# Mutations in a minibinder directed at ribosomal protein uS4

The target is uS4, a protein of the small ribosomal subunit, from a Candidatus Aenigmatarchaeota archaeon. The site spans helices and loops where hydrophobic side chains lie among lysines and arginines.

Target sequence, possibly one domain: MRRFRRRYKKPKTPLDLRRIKEERKIINEYGLKRKKEIWIVESILRRFRERARELIAEKDKEKEKNLIEKLQKLGLLGKESALDDILALSVNDVLNRRLQTIAFKKGFGKTIKQARQLITHGHIAVDGRRIKFPGYLVPAKYENKISWYETSKMKGE

Starting 92-residue binder: QDEEDEEEDEEDEEDEEDEEEYYLDMLFQILMILEFFPDDFSPKQMLELLEEFQPLVDEMMEQYGDNEELAQFYNQFMQMYEEVEAELEEEQ

A model of the two together, with the target as the first chain:
Amino acid sequence: MRRFRRRYKKPKTPLDLRRIKEERKIINEYGLKRKKEIWIVESILRRFRERARELIAEKDKEKEKNLIEKLQKLGLLGKESALDDILALSVNDVLNRRLQTIAFKKGFGKTIKQARQLITHGHIAVDGRRIKFPGYLVPAKYENKISWYETSKMKGE
Amino acid sequence: QDEEDEEEDEEDEEDEEDEEEYYLDMLFQILMILEFFPDDFSPKQMLELLEEFQPLVDEMMEQYGDNEELAQFYNQFMQMYEEVEAELEEEQ
Repeated sequence: MRRFRRRYKKPKTPLDLRRIKEERKIINEYGLKRKKEIWIVESILRRFRERARELIAEKDKEKEKNLIEKLQKLGLLGKESALDDILALSVNDVLNRRLQTIAFKKGFGKTIKQARQLITHGHIAVDGRRIKFPGYLVPAKYENKISWYETSKMKGE
Repeated sequence: QDEEDEEEDEEDEEDEEDEEEYYLDMLFQILMILEFFPDDFSPKQMLELLEEFQPLVDEMMEQYGDNEELAQFYNQFMQMYEEVEAELEEEQ
């Protein structure tokens, strides 16, 4: 009796092997578990780039401003950014905004992988709210509001 | 005494728990982005993105559909799908 453990075909070509090696490097750097975490980011970036190109051609200033402001709120774009800067965004830029990455850089956990475990086990809070998702993209305004989650907050009354 | 083969079963169980957490995080990330930018993508671009993620979301539900939080995220994903399809019908 055969059982299919995977629904997707794995690429086996030499080009795929180079891609796997590059993906493994990112996985180790950011403490990811699976390459699909990279593919999700790549898919999202592809859509941002497509949208930026459309807005460049349409010259719709209001939609341009709205997209840029939303990306600035996520900390992906700087204060004086333009549509062209969206085209330059990388996988690393998005991975740097993950709660796992920021929590580790703020001193939560001895390793990036330990930071992931602290988050999934419910020990980390963002602006006082417990967030259990390592892939949560931390808004720029909350970057300095990462803390330990406290369970005895009601002691005062 | 040599009982090396018995150790694999415990690792498999831990891998499955890690895999469920991993899927929850991935689906949360997808939903967070889609909900943060609902007006910034055209209905056609949204449909293409939803279609790209659909095989992964289906795999999650097939393996971990009993998880209530995952089922809630799945329902949110499918609601977006229905809304986008309705918008595309209005454009025709």

All structures and effects described here are model-based predictions, untested by experiment. Each step mutates the binder and is compared with the baseline, the best design so far.

## Step 1: D25M + F36E

In binder helix 1, Asp25 forms a salt bridge with target Arg116, and Phe36 rests against target Lys70 and Leu74. The predicted consequence for complex formation is a large loss, and the baseline stands. No reliable pose emerges. Losing the salt bridge or placing a charge against leucine could be responsible.

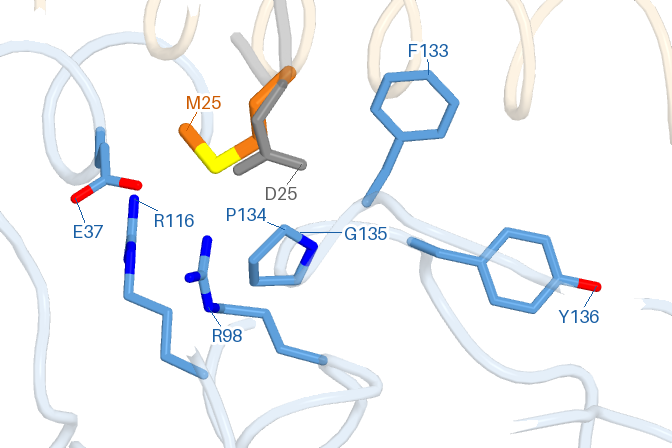
D25M near target Glu37, Arg116 and Phe133, with the old side chain gray, the new one orange and target residues blue. Each close-up shows one of several predicted models, with close polar atoms joined by dashes; the text goes by what most predictions agree on, which may be fewer bonds.

## Step 2: E21I

Binder Glu21, in helix 1, only grazes target Thr120. Following E21I, the binder is predicted to bind more strongly and becomes the baseline. Ile21 packs against Thr120, whose methyl group probably suits a branched hydrocarbon better than a carboxylate.

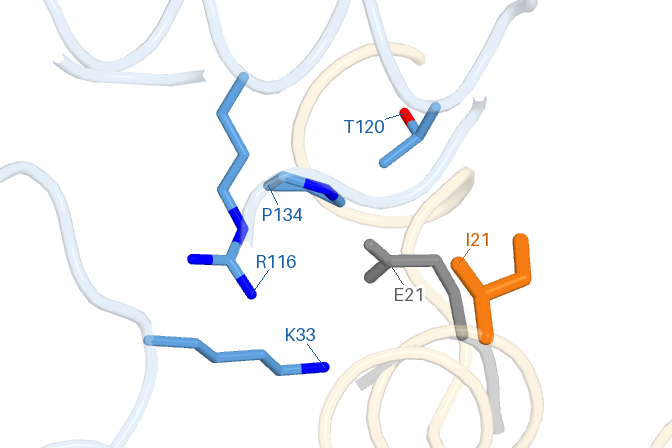
E21I near target Arg116, Thr120 and Pro134.

## Step 3: M26Y + F37Y

Binder Met26, in helix 1, contacts target Lys36, Glu37 and Ile40, while loop residue Phe37 nestles among target Phe48, Leu67, Lys70, Leu71 and Leu74. With both tyrosines in place, predicted binding falls sharply, and they are discarded. The complex cannot be modelled confidently. A buried hydroxyl at 37 or a rigid ring at 26 may be the cause.

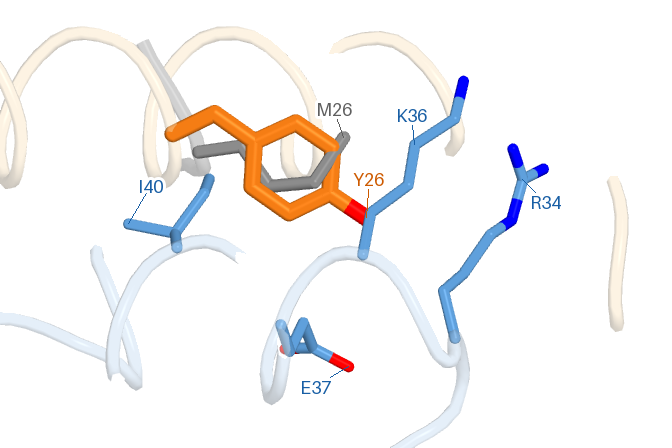
M26Y near target Lys36, Glu37 and Ile40.

## Step 4: E13N + E48D

Binder loop residue Glu13 brushes target Gln117, and Glu48, in helix 2, lies near the like-charged target Glu50. The variant is expected to bind about equally and is not kept. Asn13 has no lasting contact and Asp48 scarcely reaches target Arg47, so any relief of repulsion brings no evident benefit.

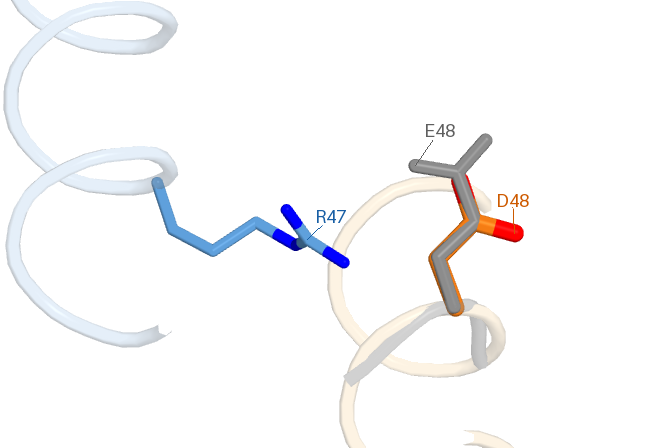
E48D beside target Arg47.

## Step 5: M32Q + L49M

Binder Met32, in helix 1, lies against target Tyr136 and Leu137, and Leu49, in helix 2, against target Ser43 and Arg47. Predicted binding exceeds that of the baseline, so both mutations are carried forward. Gln32 retains the packing and adds a hydrogen bond to the Leu137 backbone, while Met49 keeps only Arg47. The new bond is a plausible explanation, although neither mutation is tested alone.

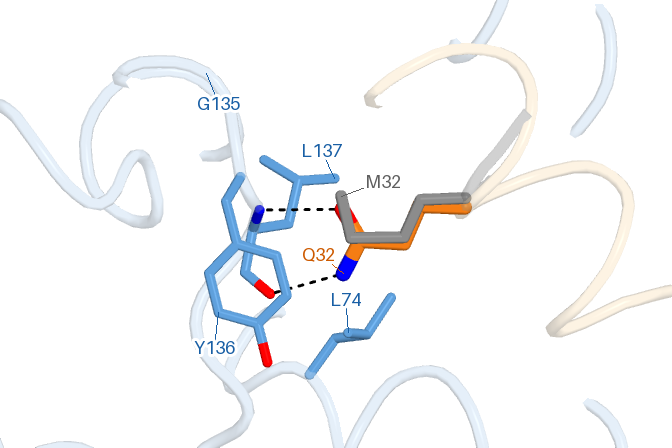
M32Q near target Gly135, Tyr136 and Leu137.

## Step 6: D18T + I33V

Binder loop residue Asp18 pairs with target Lys33, and Ile33, in helix 1, touches target Ile44 and Leu137. Modelled complex formation shows no real difference, leaving the baseline unchanged. Thr18 gives up the salt bridge and the shorter Val33 reaches only Ile44, suggesting that both lost contacts are dispensable.

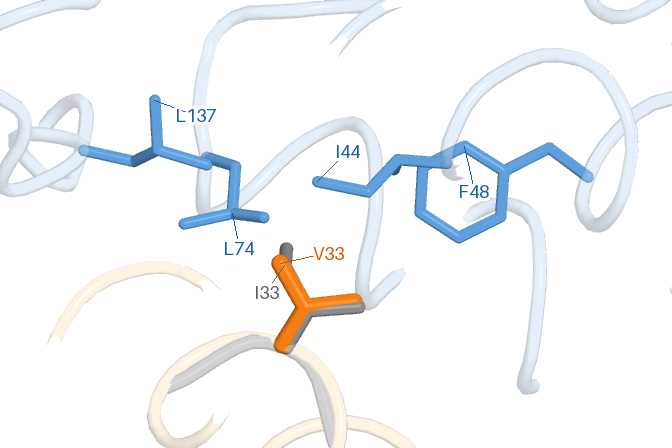
I33V near target Ile44, Phe48 and Leu137.

## Step 7: Q1H + Y22W

The binder's terminal Gln1 has no persistent partner, while Tyr22, in helix 1, contacts target Lys33, Arg34 and Glu37. Following these mutations, predicted binding is about as strong as before, and neither is retained. His1 stays free. Trp22 exchanges Lys33 for Lys36 and hydrogen-bonds to Glu37, but binder Met26 and Gln29 each lose a contact, perhaps offsetting this.

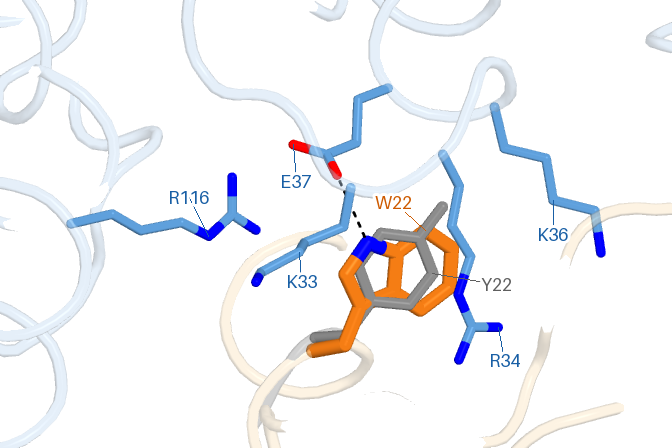
Y22W near target Lys33, Arg34, Lys36 and Glu37.

## Step 8: F28H + S42T

Binder Phe28, in helix 1, packs against target Phe133 and Tyr136, whereas loop residue Ser42 has no stable contact. With this pair in place, predicted binding rises, giving a new baseline. His28 keeps both aromatic partners, Thr42 grazes target Arg51, and binder Gln29 loses its packing against target Gly135. These contacts do not explain the gain or assign it to either mutation.

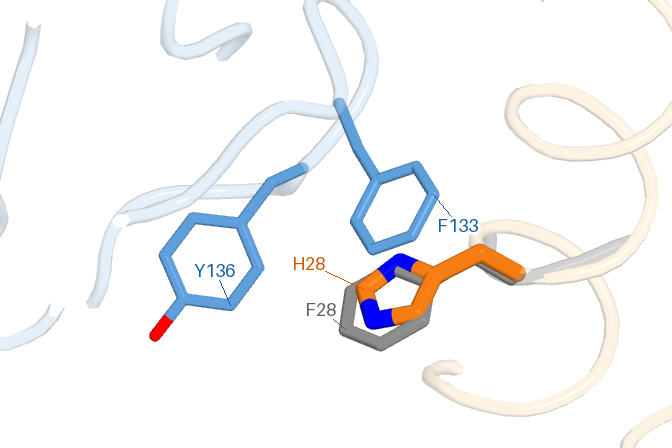
F28H beside target Phe133 and Tyr136.

## Step 9: Q1H + Y22W

This pair recurs on the new baseline, where binder Gln1 is free and Tyr22 touches target Lys33 and Arg34. The variant is expected to bind about equally and is set aside. Trp22 keeps both partners, the pose shifts, and binder Asp25 regains its salt bridge with target Arg116. Either ring seems able to lie along these long basic side chains.

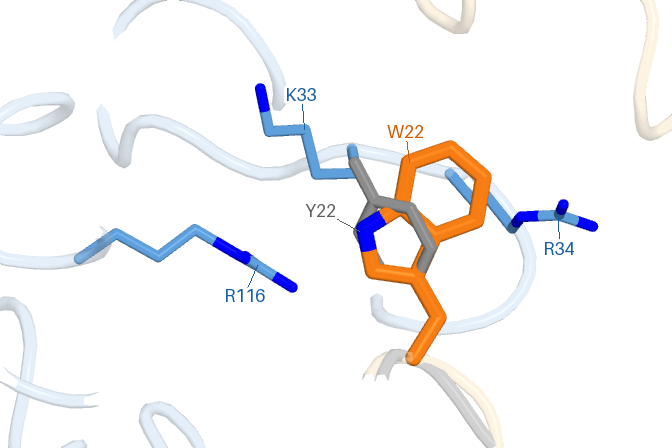
Y22W near target Lys33, Arg34 and Arg116.

## Step 10: Q45T

Binder Gln45, in helix 2, hydrogen-bonds to target Glu54. The variant is predicted to bind less strongly than the baseline, so glutamine stays. Thr45 only skims target Arg47 and is probably too short to reach Glu54. As a β-branched residue, it may also suit the helix less well.

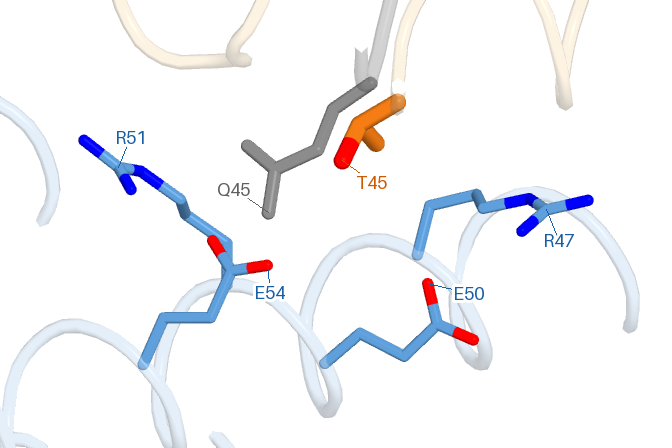
Q45T near target Arg47, Arg51 and Glu54.

## Step 11: Q1H + E8D

Gln1 and Glu8 sit in the binder's N-terminal tail without steady target contacts. The computed effect on complex formation is negligible, and the baseline remains. Neither replacement finds a partner, which probably accounts for this.

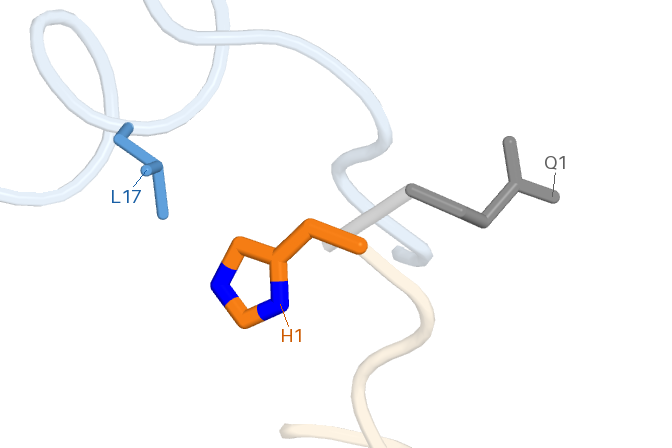
Q1H and target Leu17, with the old binder overlaid on the new pose.

## Step 12: E6V + E69R

Binder Glu6 lies free in the tail, and Glu69, in helix 3, has marginal contact with target Phe133. Following these mutations, predicted binding is much as before, and both are dropped. Val6 stays free and Arg69 remains marginal, suggesting that charge matters little at these positions.

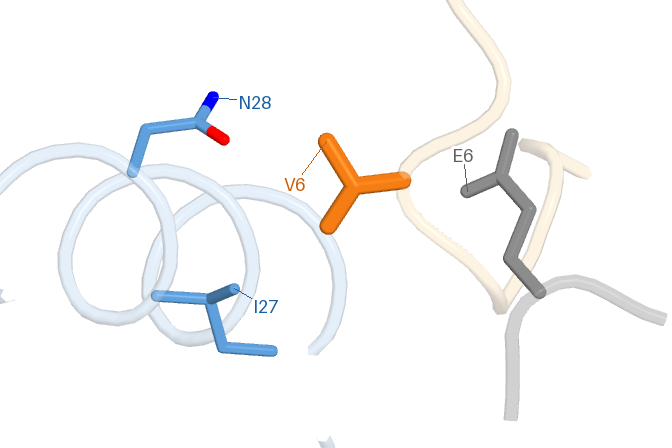
E6V and target Ile27 and Asn28, with the old binder overlaid on the new pose.

## Step 13: I30E + Q32M

In binder helix 1, Ile30 packs against target Ile40, and Gln32 contacts target Tyr136 and Leu137. With these mutations in place, predicted binding falls steeply, and the baseline is kept. Glu30 makes no stable contact, Met32 lacks the backbone hydrogen bond, and the pose shifts. Because earlier baselines accommodate Met32, a charge facing Ile40 is the likelier main cause, though it is not isolated.

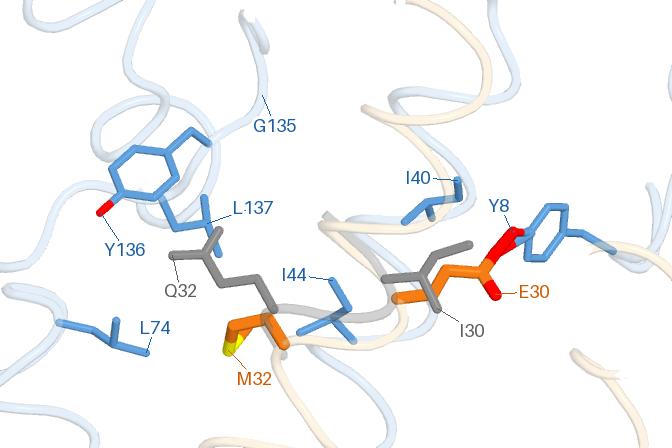
I30E and Q32M near target Ile40, Ile44, Tyr136 and Leu137.

## Step 14: Q32R + E48Y

Binder Gln32 hydrogen-bonds to the backbone of target Leu137, and Glu48 now forms a salt bridge with target Arg47. The variant is expected to bind far worse and is discarded. Arg32 hardly reaches Tyr136, Tyr48 merely packs against Arg47, and binder Gln29 loses its bond to target Gly135. Losing these polar links while making the binder less acidic may poorly suit this basic surface.

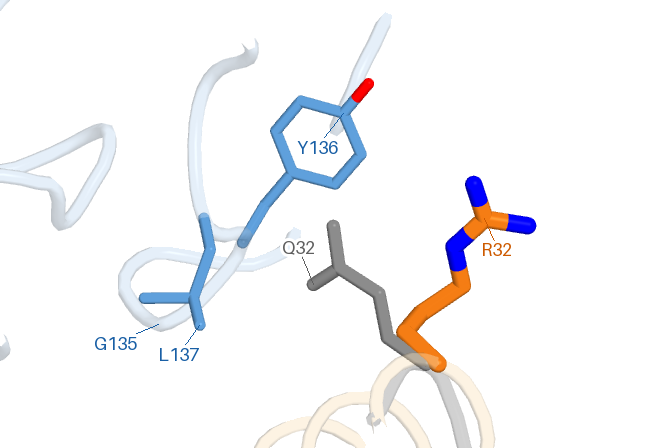
Q32R near target Gly135, Tyr136 and Leu137.

## Step 15: E6D + F36M

Binder Glu6 is free, while Phe36 covers target Lys70, Lys73 and Leu74. Predicted binding roughly matches the baseline, which is retained. Asp6 stays free. In a shifted pose, Met36 keeps the Leu74 packing and a hydrogen bond from its own backbone to Lys70, which appear sufficient.

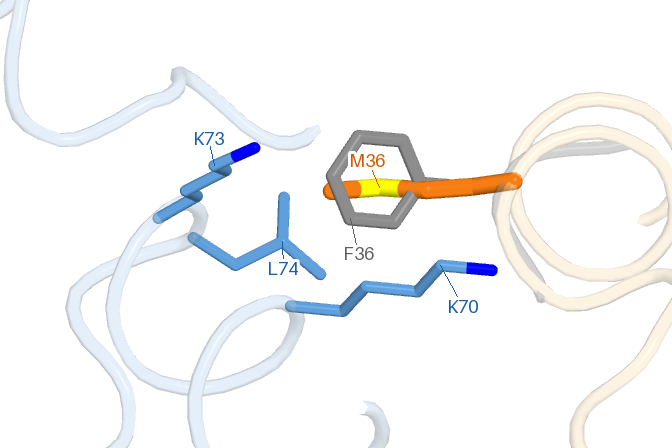
F36M near target Lys70, Lys73 and Leu74.

## Step 16: D12K + F36L

Binder Asp12 has no steady partner in the tail, and Phe36 again covers target Lys70, Lys73 and Leu74. Predicted complex formation is essentially unchanged, and the pair is not adopted. Lys12 stays free, Leu36 behaves like Met36, and binder Glu17 and Glu19 pick up target Lys33. Position 36 seems to accept a hydrophobe without a ring.

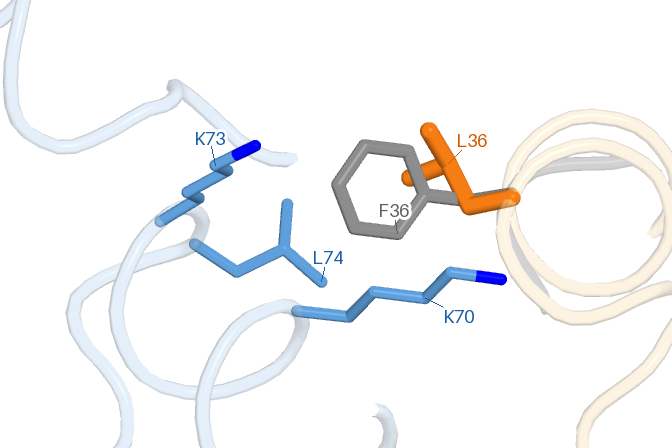
F36L near target Lys70, Lys73 and Leu74.

## Step 17: M26Q + Q29G

In binder helix 1, Met26 contacts target Lys36, Glu37 and Ile40, and Gln29 hydrogen-bonds to the backbone of target Gly135. Following these mutations, the binder is predicted to bind about as strongly, so the baseline holds. Gly29 loses its bond and Gln26 touches only Glu37. A new hydrogen bond there and the restored salt bridge from binder Asp25 to target Arg116 may compensate.

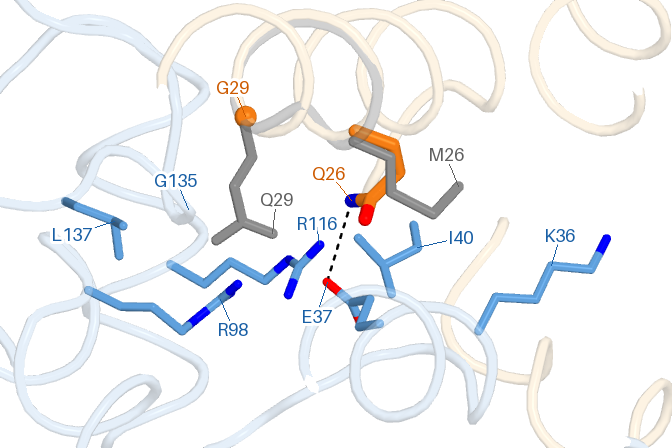
M26Q and Q29G near target Glu37, Ile40 and Gly135.

## Step 18: Y22W

Binder Tyr22 rests against target Lys33 and Arg34. With Y22W alone in place, predicted binding stays level, and tyrosine is kept. Trp22 contacts Arg34, Lys36 and Glu37, so the larger ring apparently trades partners without a net benefit.

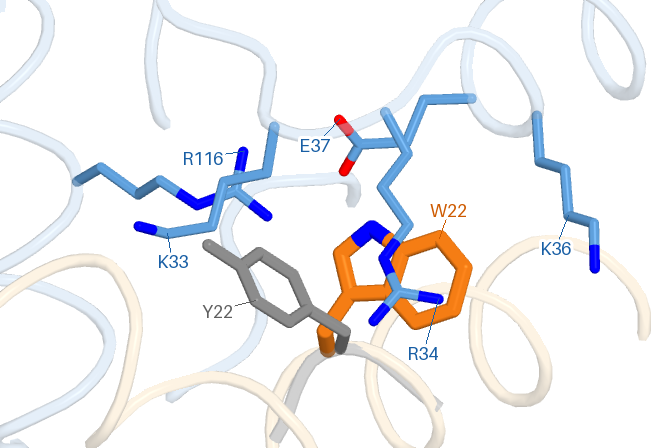
Y22W near target Arg34, Lys36 and Glu37.

## Final design

The best design comes from step 8 and carries E21I + F28H + M32Q + S42T + L49M. It is predicted to bind far better than the starting binder, with a confidently modelled interface.

Final sequence: QDEEDEEEDEEDEEDEEDEEIYYLDMLHQILQILEFFPDDFTPKQMLEMLEEFQPLVDEMMEQYGDNEELAQFYNQFMQMYEEVEAELEEEQ

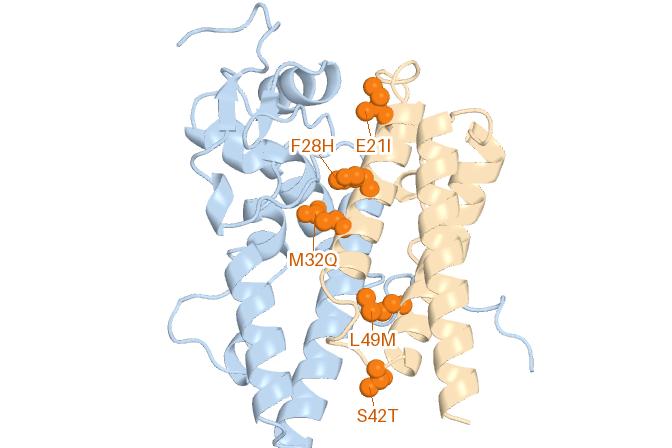
The final complex, with the target pale blue, the binder pale orange and side chains that differ from the start shown as orange spheres.

## What the predictions favor

The predictions favor a hydrophobic center, with binder Ile30 and Phe53 on target Ile40, Phe37 in the Phe48 and leucine cluster, and Phe41 alongside. Binder position 36 accepts Phe, Met or Leu, position 33 Ile or Val, and position 22 Tyr or Trp. Isoleucine at 21 suits target Thr120.

Around this center, they favor binder Gln45 reaching target Glu54 and, on evidence from paired mutations, Gln32 bonding to the Leu137 backbone and His28 against Phe133 and Tyr136. Binder Asp40, Glu48, Glu52 and Glu59 pair with target lysines and arginines, while the tail substitutions tried make little difference.

Threonine at binder position 45 is best avoided. So are acids at 30 or 36, tyrosine at 26, 37 or 48, methionine at 25 and arginine at 32, although each of these appears only within a strongly disfavored pair.